Q: A tryptophan on one of the target's helices lies against both helices of the binder. What are the two proteins?

A: The target is a probable bacterial acetyltransferase, and the binder is a 71-residue minibinder. All structures and effects on binding here are computed predictions, not laboratory measurements.

Q: I have these sequences.

Target: MSEWQDIELRPLHPLDETALSGVIRAALVEFGADRPGFAWQDPELDAMSKTYAAPGWIYYVAVEGGNVVGGAGIGPLIGVEATCELQKMYLAPSARGKGVGWRLMGSLLEQARVLGYRCVYLETLSGMAAAQRLYWAWGFLKIEQPLGQTGHGGCDCWFLKELHGPGVSG

Starting binder: MTYEELFMAAARLLVKTYTMAKAQNDKEILDILGPIYKDVIMDDNIPYEQLEKDYKQLQEIHAYLEKRAAQ

The two are predicted to dock like this:
């Protein structure tokens, strides 16, 4: 049996908030982003269910054996019409390498179309080869400069995917 | 086909095949795709011969799902 399907993906629920923020903060510590100027102490992490309940926002959590082990979401990219940003993709170490990021991407791109976005934007770091292969597979193209106002200026790679109309795969 | 061309073809076909299997709720096919995902996306050092084998397997699975969806 493949590990690929062991982890459940579902929309964020208010009862997940504490567990999810804990996973995100632990990942930020691991990455070395637990300093001023990063999202480490961001009160946003304590109110994610409210943020992602707004129209045009959605967050999926990954659940393993009843425990939240990560997630990812989308929300409007400020300053760019009809474009969402893929946000807060984090996984606990136990959930990595199991295709969860791939499955989250598939679900979020589907929801971006349902929510009426024409494009999906993401920012990342240039040293993440497997992540970049995943983005290329899902039809993201590297762009030469950032778009919009994300509030986070630490990334050095930017990707954009144009969405096709509803019901078109590929 | 170069290694890079084969990789891009396999990666695109994997997305199409995964999306179709998910839409058809085919859990057995989704299980088969897991090892292929690891080869194509996660393994930096996959040999050309194995990647080619994965691509051929994806072609067969995708054709099967397309025929089933058309019925």
């Amino acid at each position: 049996m493949s590990e690929w399907q062991d982890i459940e993906l579902r929309p964020l629920h208010p009862l997940d908030e504490t567990a999810l923020s804990g996973v995100i903060r632990a990942a930020l510590v691991e990455f070395g982003a637990d300093r001023p100027g990063f999202a480490w102490q961001d009160p946003e992490l304590d109110a994610m269910s409210k943020t992602y309940a707004a129209p045009g926002w959605i967050y999926y959590v990954a659940v393993e054996g009843g425990n939240v082990v990560g997630g990812a979401g989308i929300g409007p990219l400020i300053g760019v019409e009809a474009t969402c940003e893929l946000q807060k993709m984090y996984l606990a170490p136990s959930a990595r390498g199991k295709g969860v990021g791939w499955r989250l991407m598939g679900s979020l791109l589907e929801q971006a179309r349902v929510l009426g976005y024409r494009c999906v934007y993401l920012e990342t770091l240039s040293g993440m080869a497997a992540a970049q292969r995943l983005y290329w597979a899902w039809g993201f193209l590297k762009i030469e400069q950032p778009l919009g106002q994300t509030g986070h200026g630490g990334c050095d790679c930017w990707f954009l995917k144009e969405l096709h109309g509803p019901g078109v795969s590929g | 086909m170069t290694y890079e061309e084969l990789f891009m073809a396999a990666a695109r076909l994997l997305v199409k095949t995964y999306t179709m299997a998910k839409a058809q709720n085919d859990k057995e096919i989704l299980d088969i795709l897991g090892p292929i995902y690891k080869d194509v996306i996660m393994d930096d050092n996959i040999p050309y011969e194995q990647l080619e084998k994965d691509y051929k397997q994806l072609q067969e699975i995708h054709a099967y799902l397309e025929k089933r969806a058309a019925q």

Where do they meet?

A: That tryptophan is the target's Trp102, which touches the binder's Leu14, Val15 and Tyr18 on the first helix, and Tyr37 and Ile41 on the second. The site also includes the target's Trp4 and Gln5, and a helical stretch from Arg133 to Trp138. Each mutant is made from the best design so far, the incumbent, and compared with it.

Q: What does phenylalanine in place of the binder's Tyr37 do?

A: It is predicted to be harmless, with no gain, so the incumbent stays. Either ring rests against the target's Trp4, Gly99 and Trp102, suggesting that the hydroxyl contributes little.

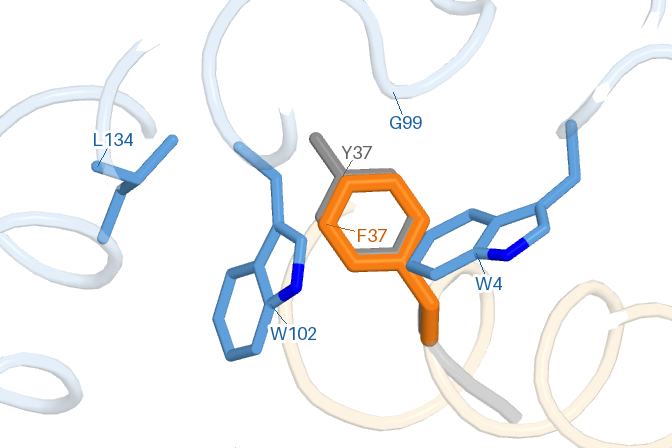
Phenylalanine (orange) in place of Tyr37 (gray), with the target's Trp4, Gly99, Trp102 and Leu134 in blue. In every panel, a dashed line is a polar contact in that particular model; a bond that most other predictions lack is treated as absent in the text.

Q: And isoleucine in place of Ala11, on the first helix?

A: That mutant is a poorer predicted binder and is dropped. Alanine touches the target's Ala137, while isoleucine also reaches Trp136. Elsewhere the binder gains a salt bridge from Lys22 to the target's Glu110 and a contact from Met42 to Gly97, but its Ile41 leaves the target's Leu134. The branched side chain may be nudging the helices out of position.

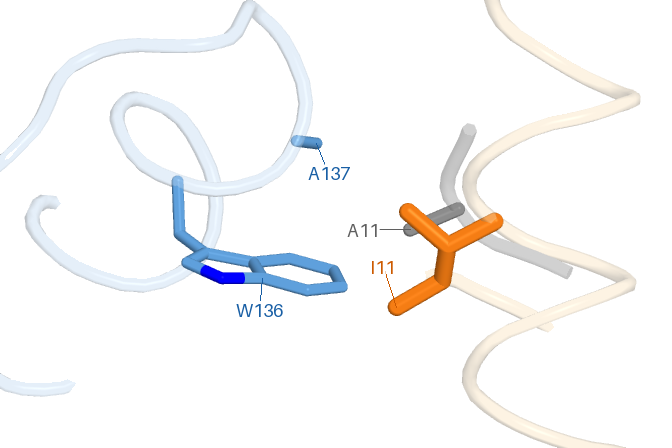
Isoleucine in place of Ala11, beside the target's Trp136 and Ala137.

Q: What about asparagine in place of Asp44, in the loop after the second helix?

A: The edit is computed to be neutral and is not kept. A salt bridge to the target's Arg133 becomes a hydrogen bond, so an uncharged polar partner appears sufficient.

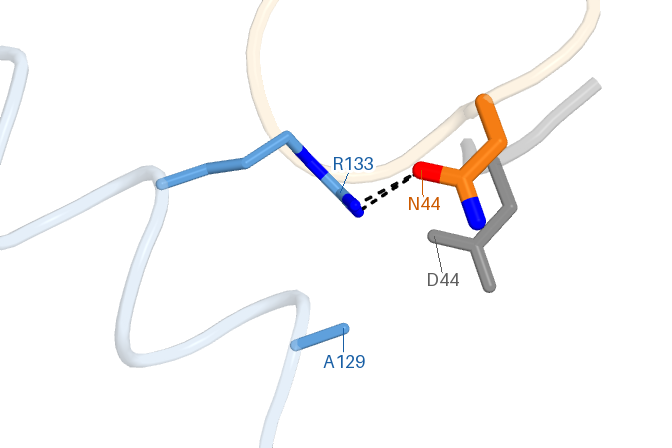
Asparagine in place of Asp44, with the target's Ala129 and Arg133.

Q: How does isoleucine in place of Thr19 fare?

A: It gives a better predicted binder, which becomes the incumbent. Threonine, on the first helix, only grazes the target's Trp138, whereas isoleucine settles against it. Exchanging a hydroxyl for more hydrocarbon probably suits that broad aromatic surface.

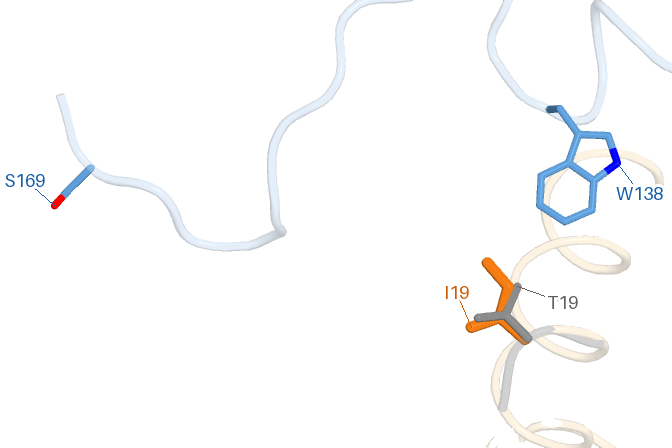
Isoleucine in place of Thr19, near the target's Trp138 and Ser169.

Q: What happens with serine in place of Met42, on the second helix?

A: It is predicted to be very harmful and is discarded. Serine keeps the backbone hydrogen bond to the target's Arg133 but loses methionine's contact with Ala130. The binder's Arg12 gains contact with the target's Trp136, but hydrogen bonds vanish from Ile41 to the target's Arg133, and from Lys27 and Asp31 to its Gln5. Serine, short and less suited to helices, may unsettle this helix.

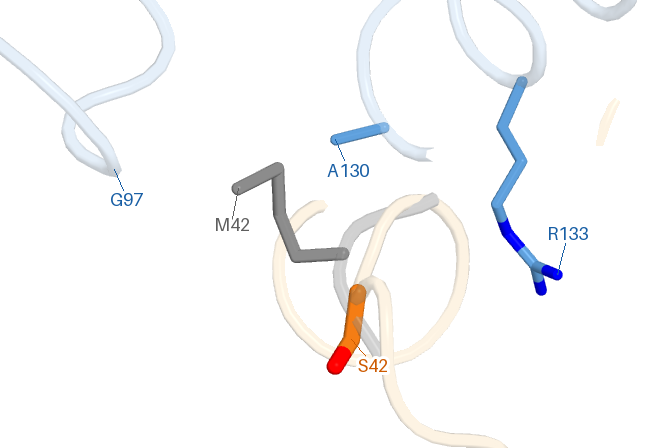
Serine in place of Met42, with the target's Gly97, Ala130 and Arg133.

Q: And alanine in place of Tyr18?

A: This is a much poorer predicted binder, so tyrosine stays. Its ring lies among the target's Trp4, Trp102 and Trp138, a space that a methyl group presumably cannot fill. The mutant has no reliable placement on the target, so its contacts cannot be described.

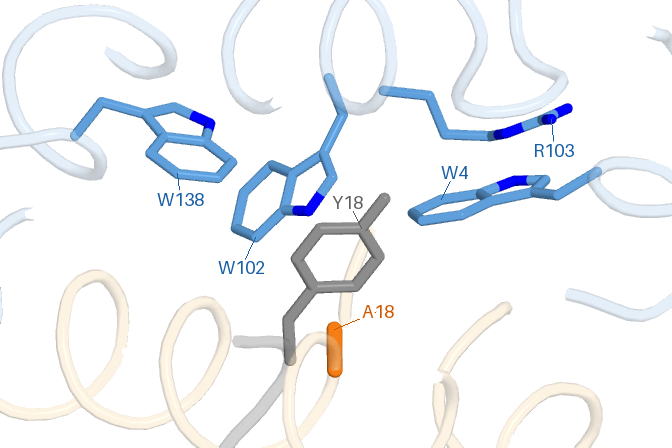
Alanine in place of Tyr18, with the target's Trp4, Trp102, Arg103 and Trp138.

Q: What of glutamate in place of Tyr18?

A: It is computed to be strongly unfavorable and is rejected, again without a trustworthy arrangement of the complex. Glutamate is longer than alanine, but a flexible, charged side chain seems a poor substitute for a ring among tryptophans.

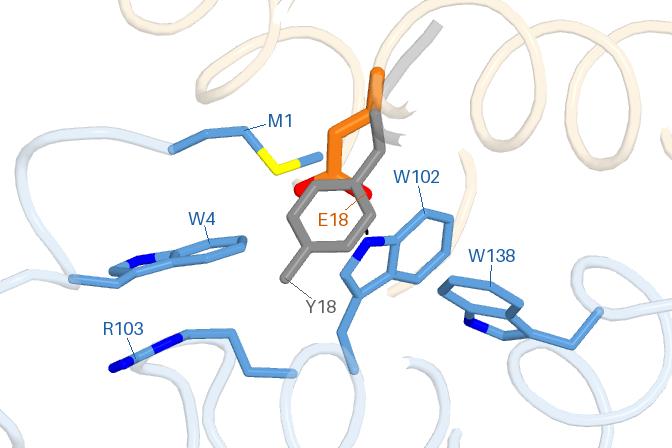
Glutamate in place of Tyr18, with the target's Met1, Trp4, Trp102, Arg103 and Trp138.

Q: How about phenylalanine in place of Val40, on the second helix?

A: The edit is predicted to be very harmful, and valine remains. Valine only brushes the target's Arg133, and the mutant cannot be positioned with confidence, so the contacts offer no explanation. The ring might disturb the binder's own packing.

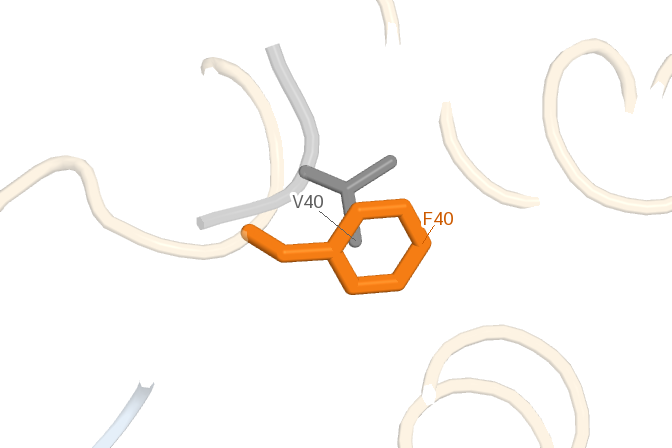
Phenylalanine in place of Val40, with no target residue close enough to be drawn.

Q: What does glutamine in place of Tyr18 give?

A: A far poorer predicted binder, also dropped, whose position on the target is uncertain. Since glutamine is neutral, charge alone is unlikely to explain the glutamate result. Every substitution here removes the ring that meets the target's tryptophans, and that is the likelier cause.

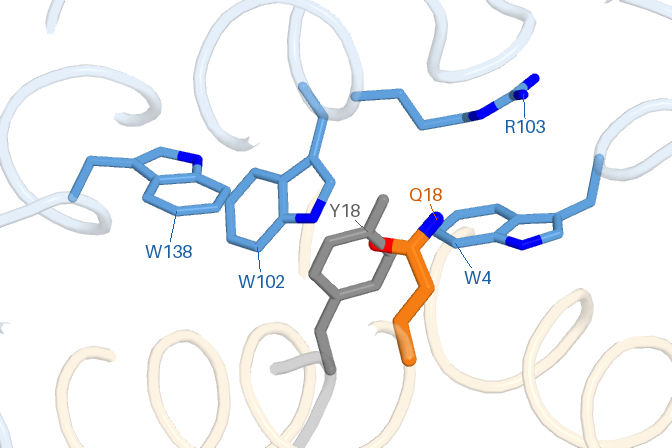
Glutamine in place of Tyr18, with the target's Trp4, Trp102, Arg103 and Trp138.

Q: What about alanine in place of Val15 together with glutamate in place of Met42?

A: The pair is computed to be favorable, and this mutant takes over as incumbent. Alanine keeps valine's contacts with the target's Trp102, Ala137 and Trp138. Glutamate touches the target's Gly97, giving up methionine's contacts with Ala130 and Arg133. The binder's Arg12 now meets the target's Trp136, and Met8 forms a backbone hydrogen bond to it, while Lys27, Leu30 and Asp31 lose contacts with the target's Gln5. The binder may be seated a little differently, but neither edit can be credited alone.

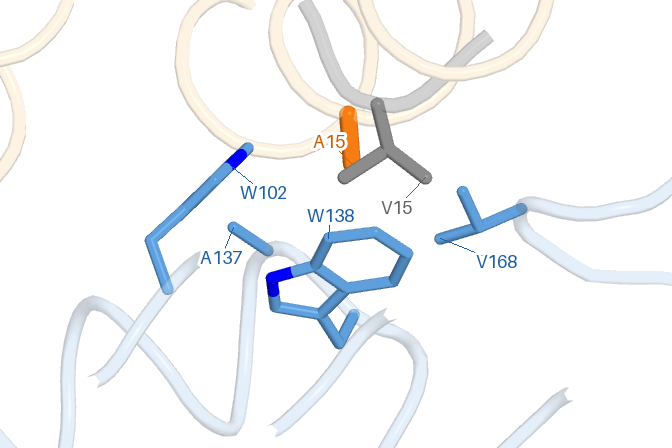
Alanine in place of Val15, with the target's Trp102, Ala137, Trp138 and Val168.

Q: And lysine in place of Arg12, on the first helix?

A: It is predicted to be harmful, so arginine stays. Arginine hydrogen-bonds to the backbone of the target's Trp136 and lies against Trp136, Ala137 and Gly139. Lysine retains only the packing with Trp136. The binder's Met8 also loses its backbone bond there, although Asp31 regains its bond to the target's Gln5. The charge is unchanged, so arginine's flat, hydrogen-bonding tip probably makes the difference.

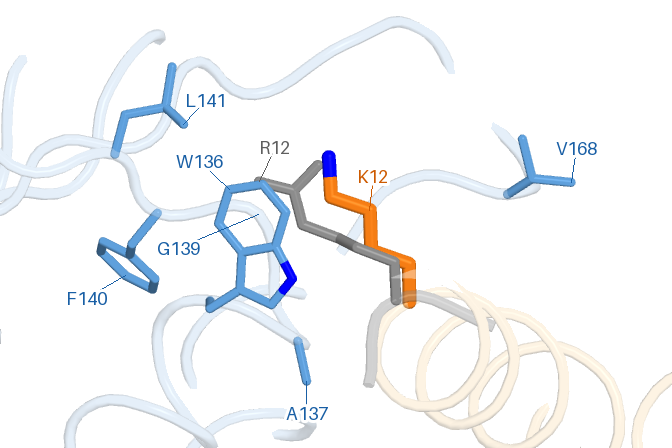
Lysine in place of Arg12, near the target's Trp136, Ala137 and Gly139.

Q: How does leucine in place of Ala15 turn out?

A: The edit is computed to be unfavorable and is not adopted. Leucine still touches the target's Trp102 and Trp138 but loses Ala137, and the binder's Ile19 parts from Trp138. The binder's Leu30 and Asp31 recover contacts with the target's Gln5, evidently without compensating. The added bulk may hold the first helix away from the surface.

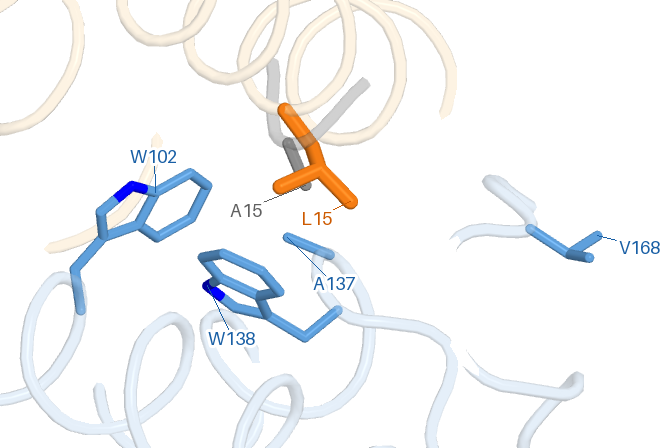
Leucine in place of Ala15, with the target's Trp102, Ala137, Trp138 and Val168.

Q: What does phenylalanine in place of Gly34 do?

A: It is predicted to be helpful and yields the new incumbent. Glycine, on the second helix, hardly reaches the target's Met1 and Trp4, while the ring contacts Ser2, Glu3, Trp4 and Lys98. The binder's Asp31 gains a hydrogen bond to the target's Ser2, and Lys38 trades a salt bridge with the target's Glu3 for a hydrogen bond to its Gly97 backbone. The ring probably fills a gap, and replacing glycine may also steady the helix.

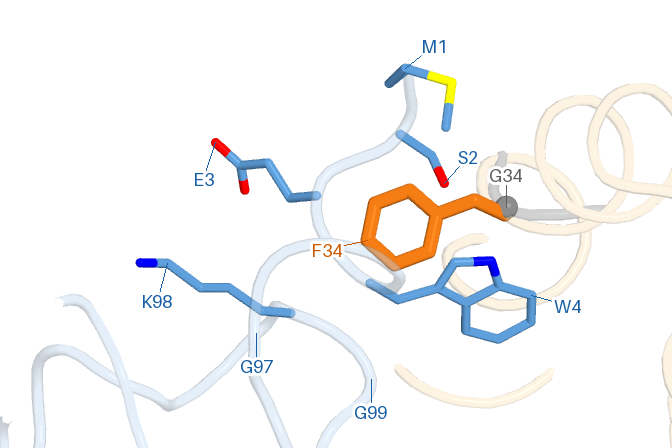
Phenylalanine in place of Gly34, with the target's Ser2, Glu3, Trp4 and Lys98.

Q: What about aspartate in place of Phe7, early in the first helix?

A: Predicted binding is about the same, and the incumbent stands. Phenylalanine leans on the target's Arg133 and Trp136, whereas aspartate just skims Arg133. This ring appears dispensable despite its contacts.

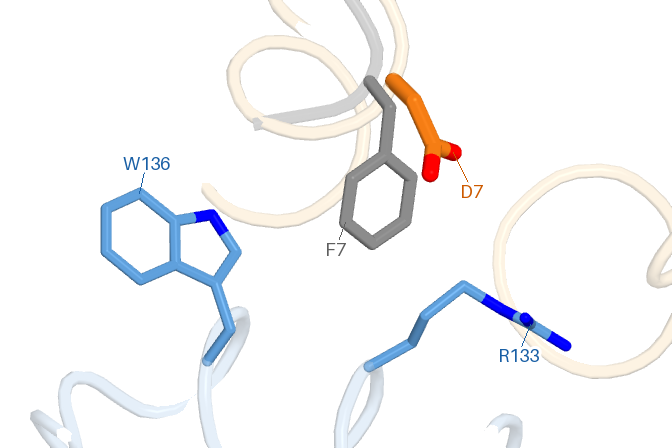
Aspartate in place of Phe7, with the target's Arg133 and Trp136.

Q: And glycine in place of Ala11?

A: It is predicted to be harmless but is not carried forward. Alanine's contact with the target's Ala137 fades to a faint touch of Ala137 and Trp102. Taken with the isoleucine mutant, this suggests that smallness matters more here than the contact.

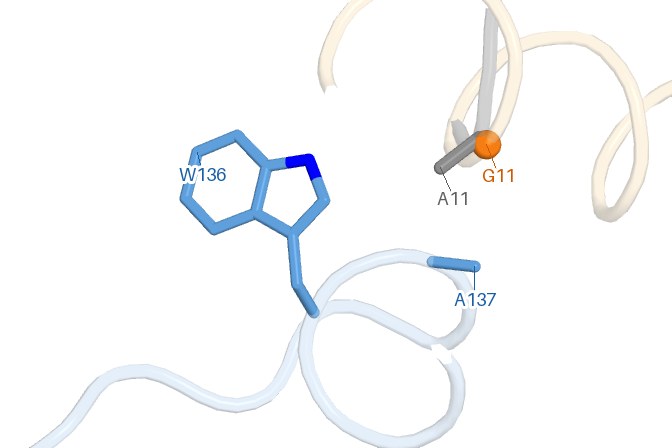
Glycine in place of Ala11, beside the target's Trp136 and Ala137.

Q: How does asparagine in place of Met8 compare?

A: It is computed to be neutral, leaving the incumbent unchanged. Both residues lie against the target's Trp136 and make a backbone hydrogen bond with it, which may explain the tolerance. Elsewhere the binder's Phe34 loses contact with the target's Ser2, at no evident cost.

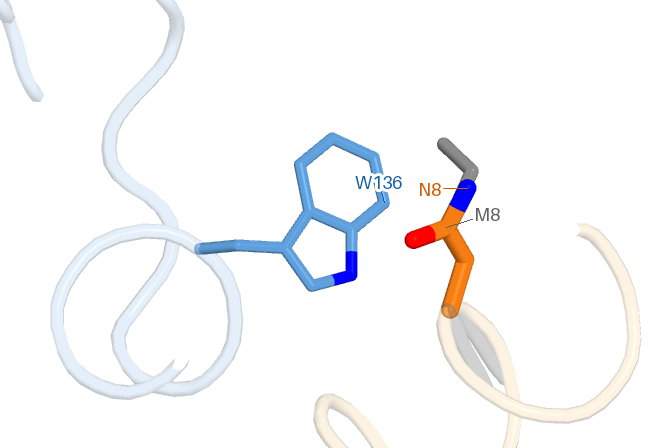
Asparagine in place of Met8, beside the target's Trp136.

Q: Which design is best overall?

A: The one with alanine in place of Val15, isoleucine in place of Thr19, phenylalanine in place of Gly34 and glutamate in place of Met42. It is a far better predicted binder than the start, and its interface is modelled with confidence.

Its sequence: MTYEELFMAAARLLAKTYIMAKAQNDKEILDILFPIYKDVIEDDNIPYEQLEKDYKQLQEIHAYLEKRAAQ

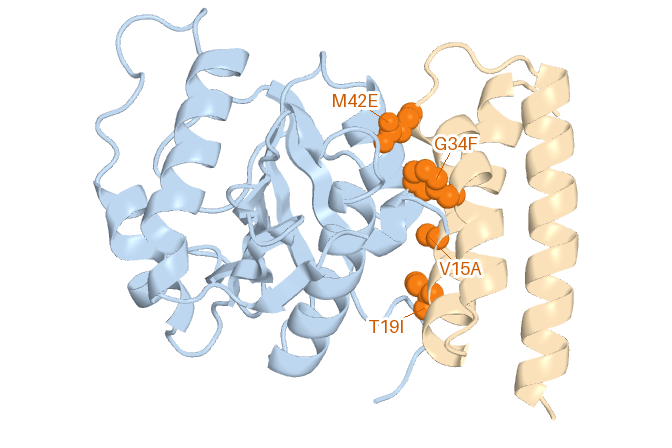
The whole final complex, with the target pale blue, the binder pale orange and side chains that differ from the start as orange spheres.

Q: What does this target want from a binder?

A: The predictions favor hydrophobic side chains fitted around the target's tryptophans. On the binder, that means an aromatic ring at 18 among Trp4, Trp102 and Trp138, isoleucine at 19 against Trp138, and phenylalanine at 34 beside Trp4. Either tyrosine or phenylalanine serves at 37, and Leu14 and Ile41 also cover the target's Trp102, though neither is varied.

They also favor small residues at binder positions 11 and 15, facing the target's Ala137, and arginine at 12 to bond with the backbone of its Trp136. Glutamate at 42 is supported only in combination with alanine at 15. Positions 7, 8 and 44 each tolerate the polar substitution tried. The predictions weigh against bulk at 11 or 15, lysine at 12, phenylalanine at 40, serine at 42, and losing the ring at 18.